Target, the exported zinc metalloprotease YfgC of Enterobacteriaceae (possibly a single domain): MLQLNLANAYLQGGQPQEAANILNRYTFNNKDDSNGWDLLAQAEAALNNRDQELAARAEGYALAGRLDQAISLLSSASSQVKLGSLQQARYDARIDQLRQLQERFKPYTKM

Starting minibinder, 68 residues: SKEMKAEYGKLFRFFVRLFLKEEDLKDRLAAAGGKSPELKEQLAEAQAQLKETGDQLMKLKAKIHAAQ

Folding the sequences together gives this model.
Amino acid sequence: MLQLNLANAYLQGGQPQEAANILNRYTFNNKDDSNGWDLLAQAEAALNNRDQELAARAEGYALAGRLDQAISLLSSASSQVKLGSLQQARYDARIDQLRQLQERFKPYTKM
Amino acid sequence: SKEMKAEYGKLFRFFVRLFLKEEDLKDRLAAAGGKSPELKEQLAEAQAQLKETGDQLMKLKAKIHAAQ
């Protein structure tokens, strides 16, 4: 809670880089907290870091069980970065992880 | 009934969070060289919750199908 309040204060005070720094550490340590991902997406948007914004929003959708939407956003993030870059490989690896998770969920999503 | 389907949706979202937690714990344990007793315990607990929640989802799914 305190780290999120501090990051939000930085964001509201026009200091999105400081917010992003806090939120990158926070989300690494609290991957199940959708509030962290939402604030990170806001900070990256303010920094015009479109791929990182999309990736943070994708993680929020994954926590909500919307894996198809998360994959769509990560695909967009992958297309925003240099072909063959390390960052593209990281987005593509996350896409593969989420696709594997979708396969594990199939028995539970068919009603 | 709509109530059972709503309950299923809530339980399913919790199930997704457990899988994401399991992934994170596996990654953290690998980064620690497999030698963190705390991470091993947290991983085992998450895996037990996954089994229990998955069983609950399958039972609830069967009840929903029987009511159709």
């Amino acid at each position: 809670m305190l780290q999120l309040n501090l990051a939000n204060a930085y964001l509201q005070g026009g200091q999105p880089q400081e917010a992003a720094n806090i939120l990158n550490r926070y989300t690494f340590n609290n991957k199940d907290d959708s509030n962290g991902w939402d604030l990170l997406a806001q900070a990256e948007a303010a920094l015009n870091n479109r791929d990182q914004e999309l990736a943070a929003r994708a993680e929020g959708y994954a926590l909500a069980g919307r894996l198809d939407q998360a994959i769509s956003l990560l695909s967009s993030a992958s297309s925003q970065v240099k072909l063959g870059s390390l960052q593209q490989a990281r987005y593509d690896a996350r896409i593969d992880q989420l696709r594997q998770l979708q396969e594990r969920f199939k028995p539970y999503t068919k009603m | 009934s709509k109530e059972m389907k709503a309950e299923y949706g809530k339980l399913f979202r919790f199930f997704v969070r457990l899988f994401l937690k399991e992934e994170d714990l596996k990654d953290r344990l690998a980064a620690a060289g497999g030698k963190s007793p705390e991470l091993k315990e947290q991983l085992a607990e998450a895996q037990a919750q996954l089994k229990e929640t998955g069983d609950q989802l399958m039972k609830l799914k069967a009840k929903i199908h029987a009511a159709q």

The site was mostly helical. On the target, Leu101, Phe105 and Tyr108 formed a hydrophobic surface, Ala62 to Gly65 offered a second patch, and Lys31, Arg94 and Arg104 supplied positive charges. The binder's first helix ran across all of these, while its second helix met target Pro107 to Met111. Every structure and binding outcome below was computed, and none was measured.

Round 1 tested Glu22→Asp in the first helix, and predicted binding was weaker than that of the starting design. Binder Glu22 had formed a salt bridge with target Arg104. Aspartate keeps the charge but is one carbon shorter, so it may have lacked the reach, although the variant could not be placed reliably enough to tell. The starting design remained the current lead.

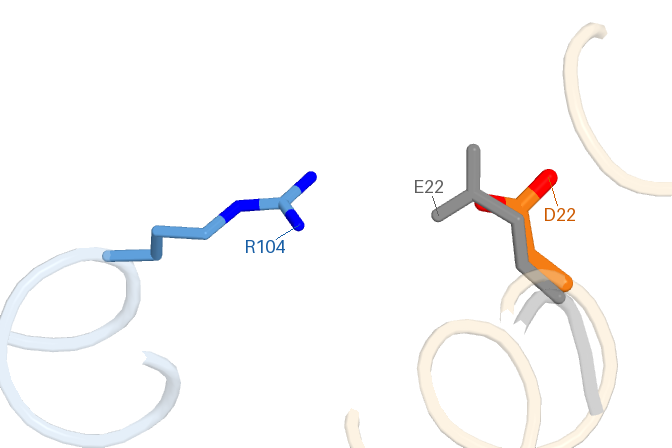
Glu22→Asp beside target Arg104, with the old side chain in gray, the new one in orange and the target in blue. Each close-up shows one of several predicted models, with close polar atoms joined by dashes; only those that persist from model to model count as bonds in the text.

Round 2, Phe15→Trp, was annotated as probably a far worse binder and dropped. Binder Phe15 had rested against target Tyr108. The larger indole may have been hard to fit there, but the modelled complex was too uncertain to show its contacts.

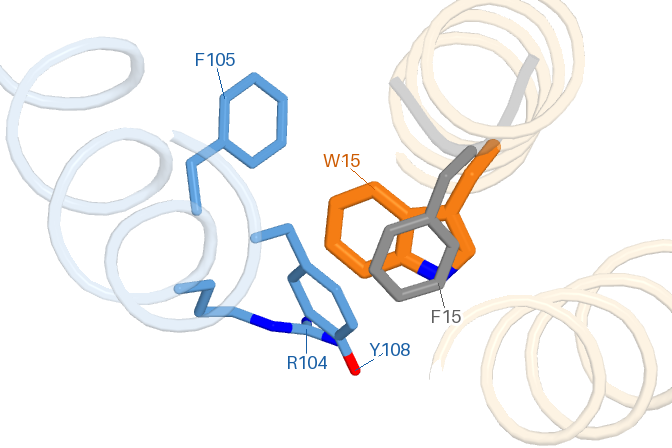
Phe15→Trp with target Arg104, Phe105 and Tyr108.

In round 3, Arg17→Lys with Arg28→His was predicted to compromise affinity. Binder Arg17 had hydrogen-bonded to the backbone of target Asp32 and touched target Leu63, whereas lysine only lay against Asp32. Binder Arg28 had bonded to the backbone of target Phe28, and histidine made no lasting contact. Losing these bonds plausibly outweighed any relief of repulsion from target Lys31. Neither substitution was kept.

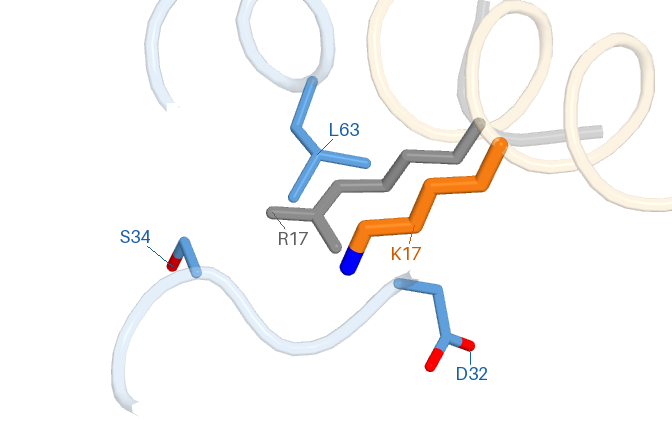
Arg17→Lys with target Asp32, Ser34 and Leu63.

Round 4 gave the binder Phe19→Asn and Gly54→Gln, and the complex was expected to be more stable. Asn19 kept the ring's contacts with target Leu101 and Phe105 and made a hydrogen bond to target Arg104. On the second helix, Gln54 lay against target Tyr108 and hydrogen-bonded to it, where glycine had hardly reached. Either amide could have supplied the gain, and the pair became the current lead.

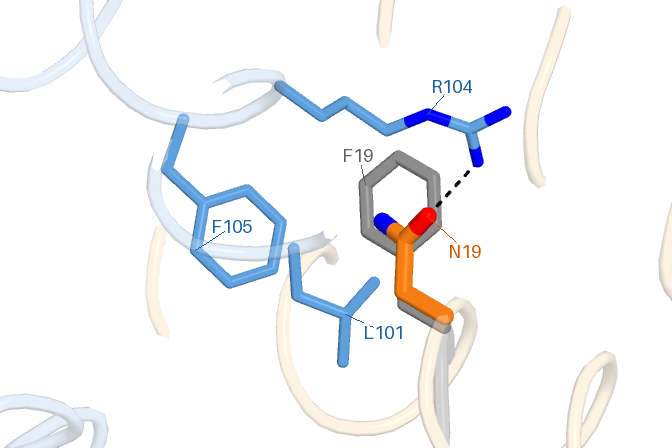
Phe19→Asn with target Leu101, Arg104 and Phe105.

In round 5, the Leu57→Phe and Lys61→His variant fell far short of the current lead in predicted binding and was set aside. Phe57 still met target Tyr108. His61 touched target Met111 but lacked lysine's hydrogen bonds to the backbone of target Pro107 and Lys110. Binder Tyr8 and Phe12 also lost their packing against Tyr108, suggesting that the added bulk disturbed this aromatic cluster.

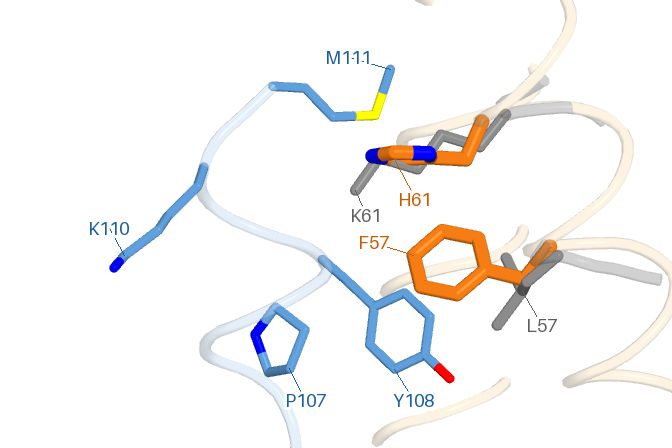
Leu57→Phe and Lys61→His with target Pro107, Tyr108, Lys110 and Met111.

Round 6 assessed Tyr8→Lys, whose modelled binding was far weaker than the current lead's. Binder Tyr8 had touched target Tyr108 and Met111 and hydrogen-bonded to the Tyr108 backbone. Lysine engaged only Met111, with which binder Ile64 lost contact. A flexible, charged chain apparently could not replace the ring and its hydroxyl, so tyrosine stayed.

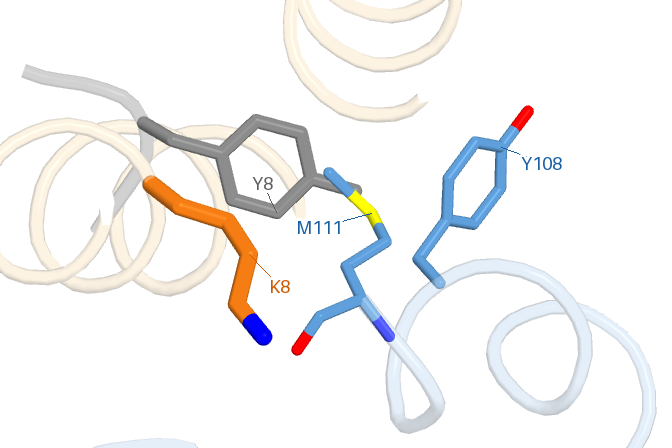
Tyr8→Lys with target Tyr108 and Met111.

Round 7, Phe15→Tyr with Arg17→Glu, was predicted to give a worse binder and was not kept. Tyr15 preserved the contacts with target Phe105 and Tyr108. Glu17 held no stable contact, and its carboxylate could not donate arginine's hydrogen bond to the backbone of target Asp32. That was a likely cost, though the new hydroxyl could also have contributed.

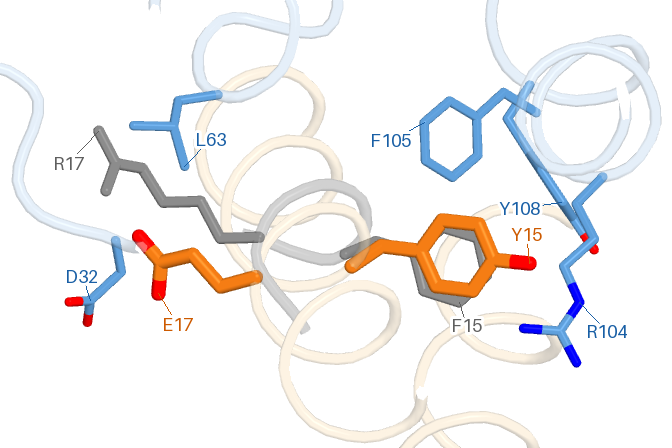
Phe15→Tyr and Arg17→Glu with target Asp32, Leu63, Arg104, Phe105 and Tyr108.

In round 8, Arg13→Leu greatly boosted predicted affinity. Binder Arg13 had no persistent partner in the current lead, whereas leucine settled against target Ala64, whose methyl group probably suited a nonpolar neighbor. Binder Arg17 moved its backbone hydrogen bond from target Asp32 to Leu63, and binder Asp27 gained a bond to target Gln97. Although binder Glu23 lost its salt bridge to target Arg94, this variant became the current lead.

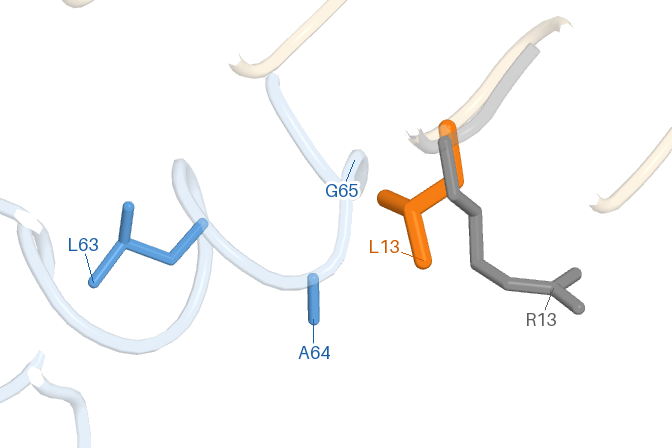
Arg13→Leu with target Leu63, Ala64 and Gly65.

With Asp27→Asn and Gln54→Gly in round 9, the complex was expected to be less stable. Neutral Asn27 did not maintain the hydrogen bond to target Gln97, and Gly54 gave up both the bond and the packing with target Tyr108. This round could not separate the two losses, and the lead was unchanged.

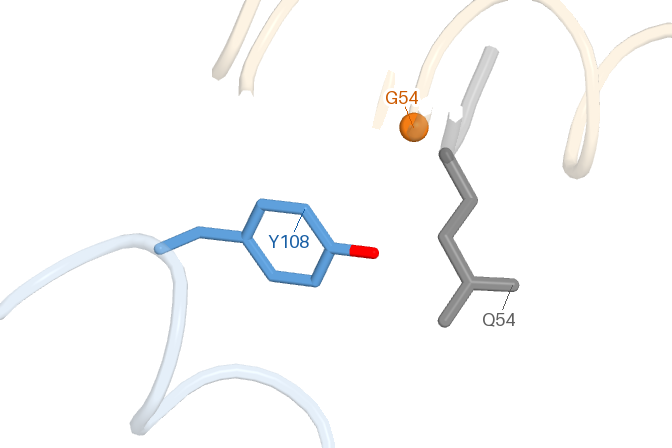
Gln54→Gly with target Tyr108.

In round 10, Lys61→Met roughly paralleled the current lead in computed binding. Methionine gave up the backbone bonds to target Pro107 and Lys110 and the contact with Met111, and lay against target Tyr108 instead. Nonpolar packing seemed to compensate for the polar contacts. Lysine was retained.

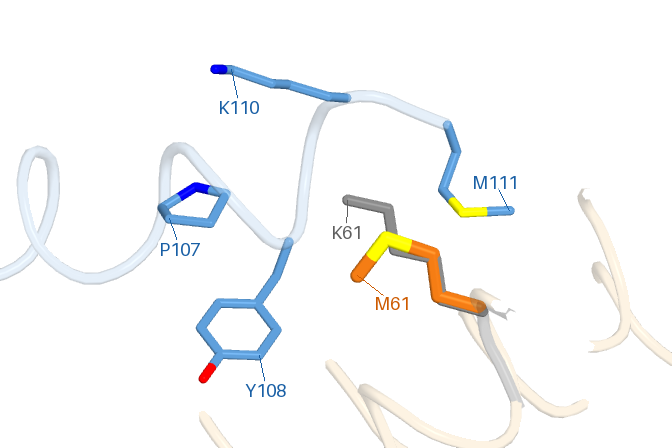
Lys61→Met with target Pro107, Tyr108, Lys110 and Met111.

Round 11 examined Leu20→Lys with Gln54→Met, and predicted binding was far weaker than the current lead's. Binder Leu20 had sat against target Ala62 and Leu63, where burying a charge would probably be costly. Methionine also lacked the amide that had bonded to target Tyr108. No trustworthy arrangement of the complex emerged to check either idea, and both substitutions were dropped.

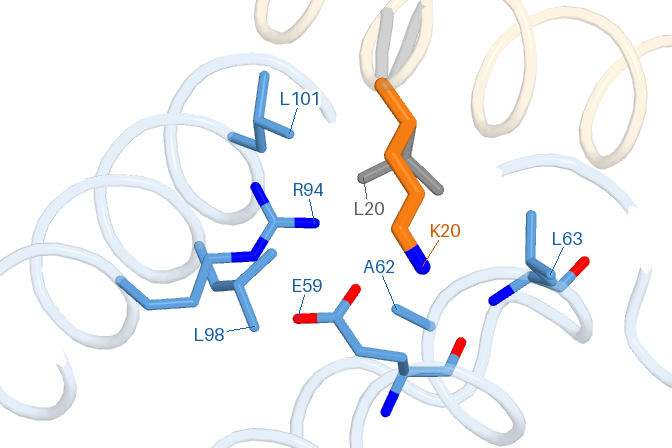
Leu20→Lys, laid onto the earlier design's pose, with target Glu59, Ala62, Leu63, Arg94, Leu98 and Leu101.

Round 12, Arg17→Met, was annotated as a far worse binder by prediction. Binder Arg17 had both touched target Leu63 and hydrogen-bonded to its backbone, while methionine only leaned on target Asp32. This single substitution suggested that a long side chain was not enough without the guanidinium group. Arginine stayed.

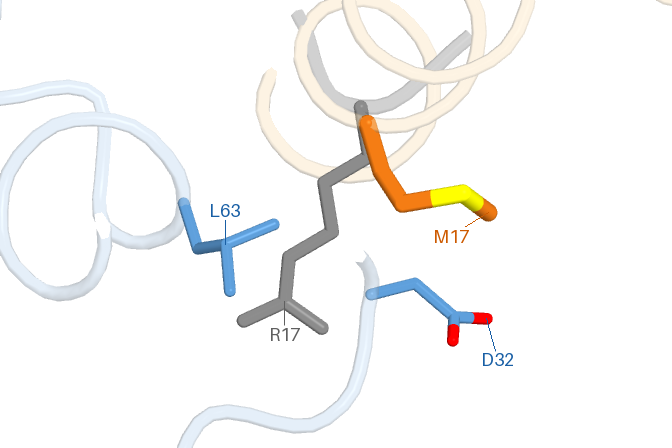
Arg17→Met with target Asp32 and Leu63.

In round 13, Leu20→Met with Ile64→Val severely compromised predicted affinity and was discarded. The local contacts did not explain this: Met20 kept target Ala62 and Leu63 and added Leu101, and Val64 still touched target Met111. Elsewhere, binder Arg17 and Asp27 lost their hydrogen bonds to target Leu63 and Gln97, perhaps because the first helix sat differently.

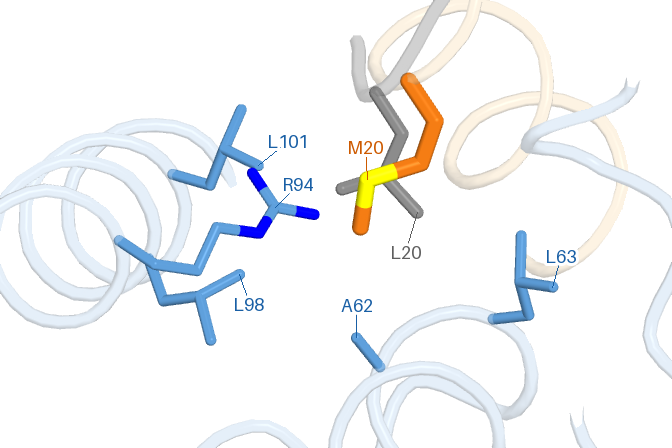
Leu20→Met with target Ala62, Leu63, Arg94, Leu98 and Leu101.

Once the binder acquired Leu50→Ile and Gln54→Gly in round 14, the complex was expected to be more stable, and this became the current lead. The contacts offered no clear reason. Leu50 had lacked a regular partner and Ile50 only grazed target Arg104, while Gly54 surrendered glutamine's hold on target Tyr108. Binder Lys26 also came near the like-charged Arg104. Gln54 thus appeared dispensable, which pointed toward Asp27→Asn as the likelier cost in round 9.

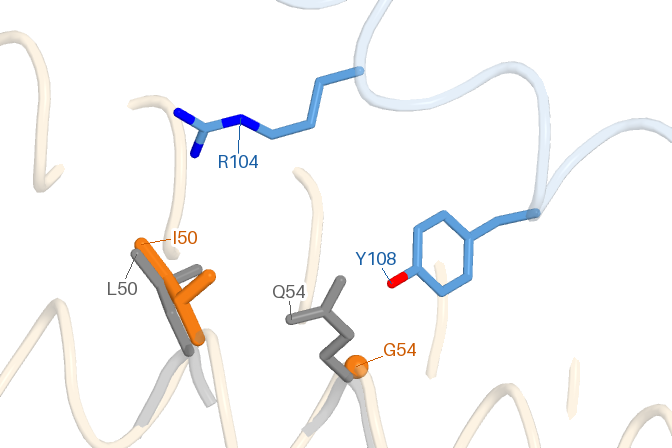
Leu50→Ile and Gln54→Gly with target Arg104 and Tyr108.

In round 15, Leu13→Ile with Lys61→Met about matched the current lead in modelled binding and was not adopted. Ile13 only skimmed target Leu63, Ala64 and Gly65, though binder Val16 gained contact with Gly65. Met61 again traded backbone bonds for packing, here against target Tyr108 and Met111. The gains and losses may have balanced.

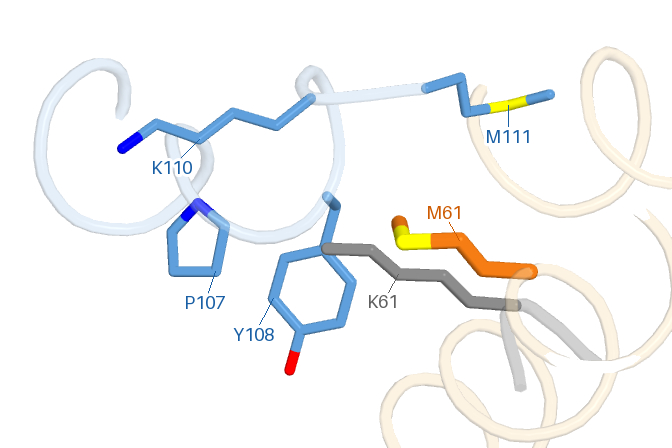
Lys61→Met with target Pro107, Tyr108, Lys110 and Met111.

Round 16 assessed Asn19→Ser with His65→Lys, and predicted binding was on par with the current lead, which stood. Like asparagine, Ser19 touched target Leu101 and Phe105 and hydrogen-bonded to Arg104, so either small polar residue seemed to serve. Binder His65 had only brushed target Met111, leaving little to lose when lysine found no partner.

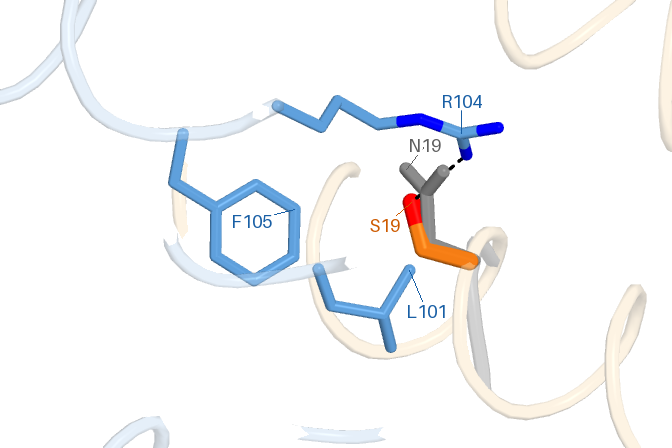
Asn19→Ser with target Leu101, Arg104 and Phe105.

The best design overall came from round 14 and was predicted to bind far better than the start. It carried Arg13→Leu, Phe19→Asn and Leu50→Ile, with position 54 back at glycine.

Final sequence: SKEMKAEYGKLFLFFVRLNLKEEDLKDRLAAAGGKSPELKEQLAEAQAQIKETGDQLMKLKAKIHAAQ

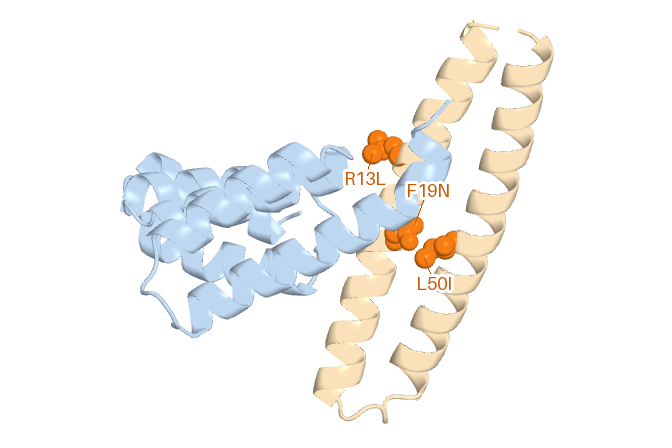
The whole final complex, with the target in pale blue, the binder in pale orange and the side chains that differ from the start as orange spheres.

The predictions favored a binder that covered target Phe105, Tyr108 and Met111 with aromatic Tyr8, Phe12 and Phe15, supported by nonpolar Val16, Leu57, Met58 and Ile64, although positions 12, 16 and 58 were never varied. Against target Ala62 to Ala64, they favored an aliphatic residue at binder position 13 and leucine at 20. The preferred polar contacts joined binder Arg17 and Arg28 to the target backbone, binder Glu22 to target Arg104, and probably binder Asp27 to target Gln97. Binder position 19 accepted asparagine or serine, and 61 accepted lysine or methionine. The contribution of Ile50 was never isolated.

The clearest things to avoid in the binder, each predicted to hurt on its own, were lysine at 8, tryptophan at 15, methionine at 17 and the shorter aspartate at 22. Lysine or glutamate at 17, lysine or methionine at 20, and Phe57 with His61 were also disfavored, but were seen only in paired substitutions.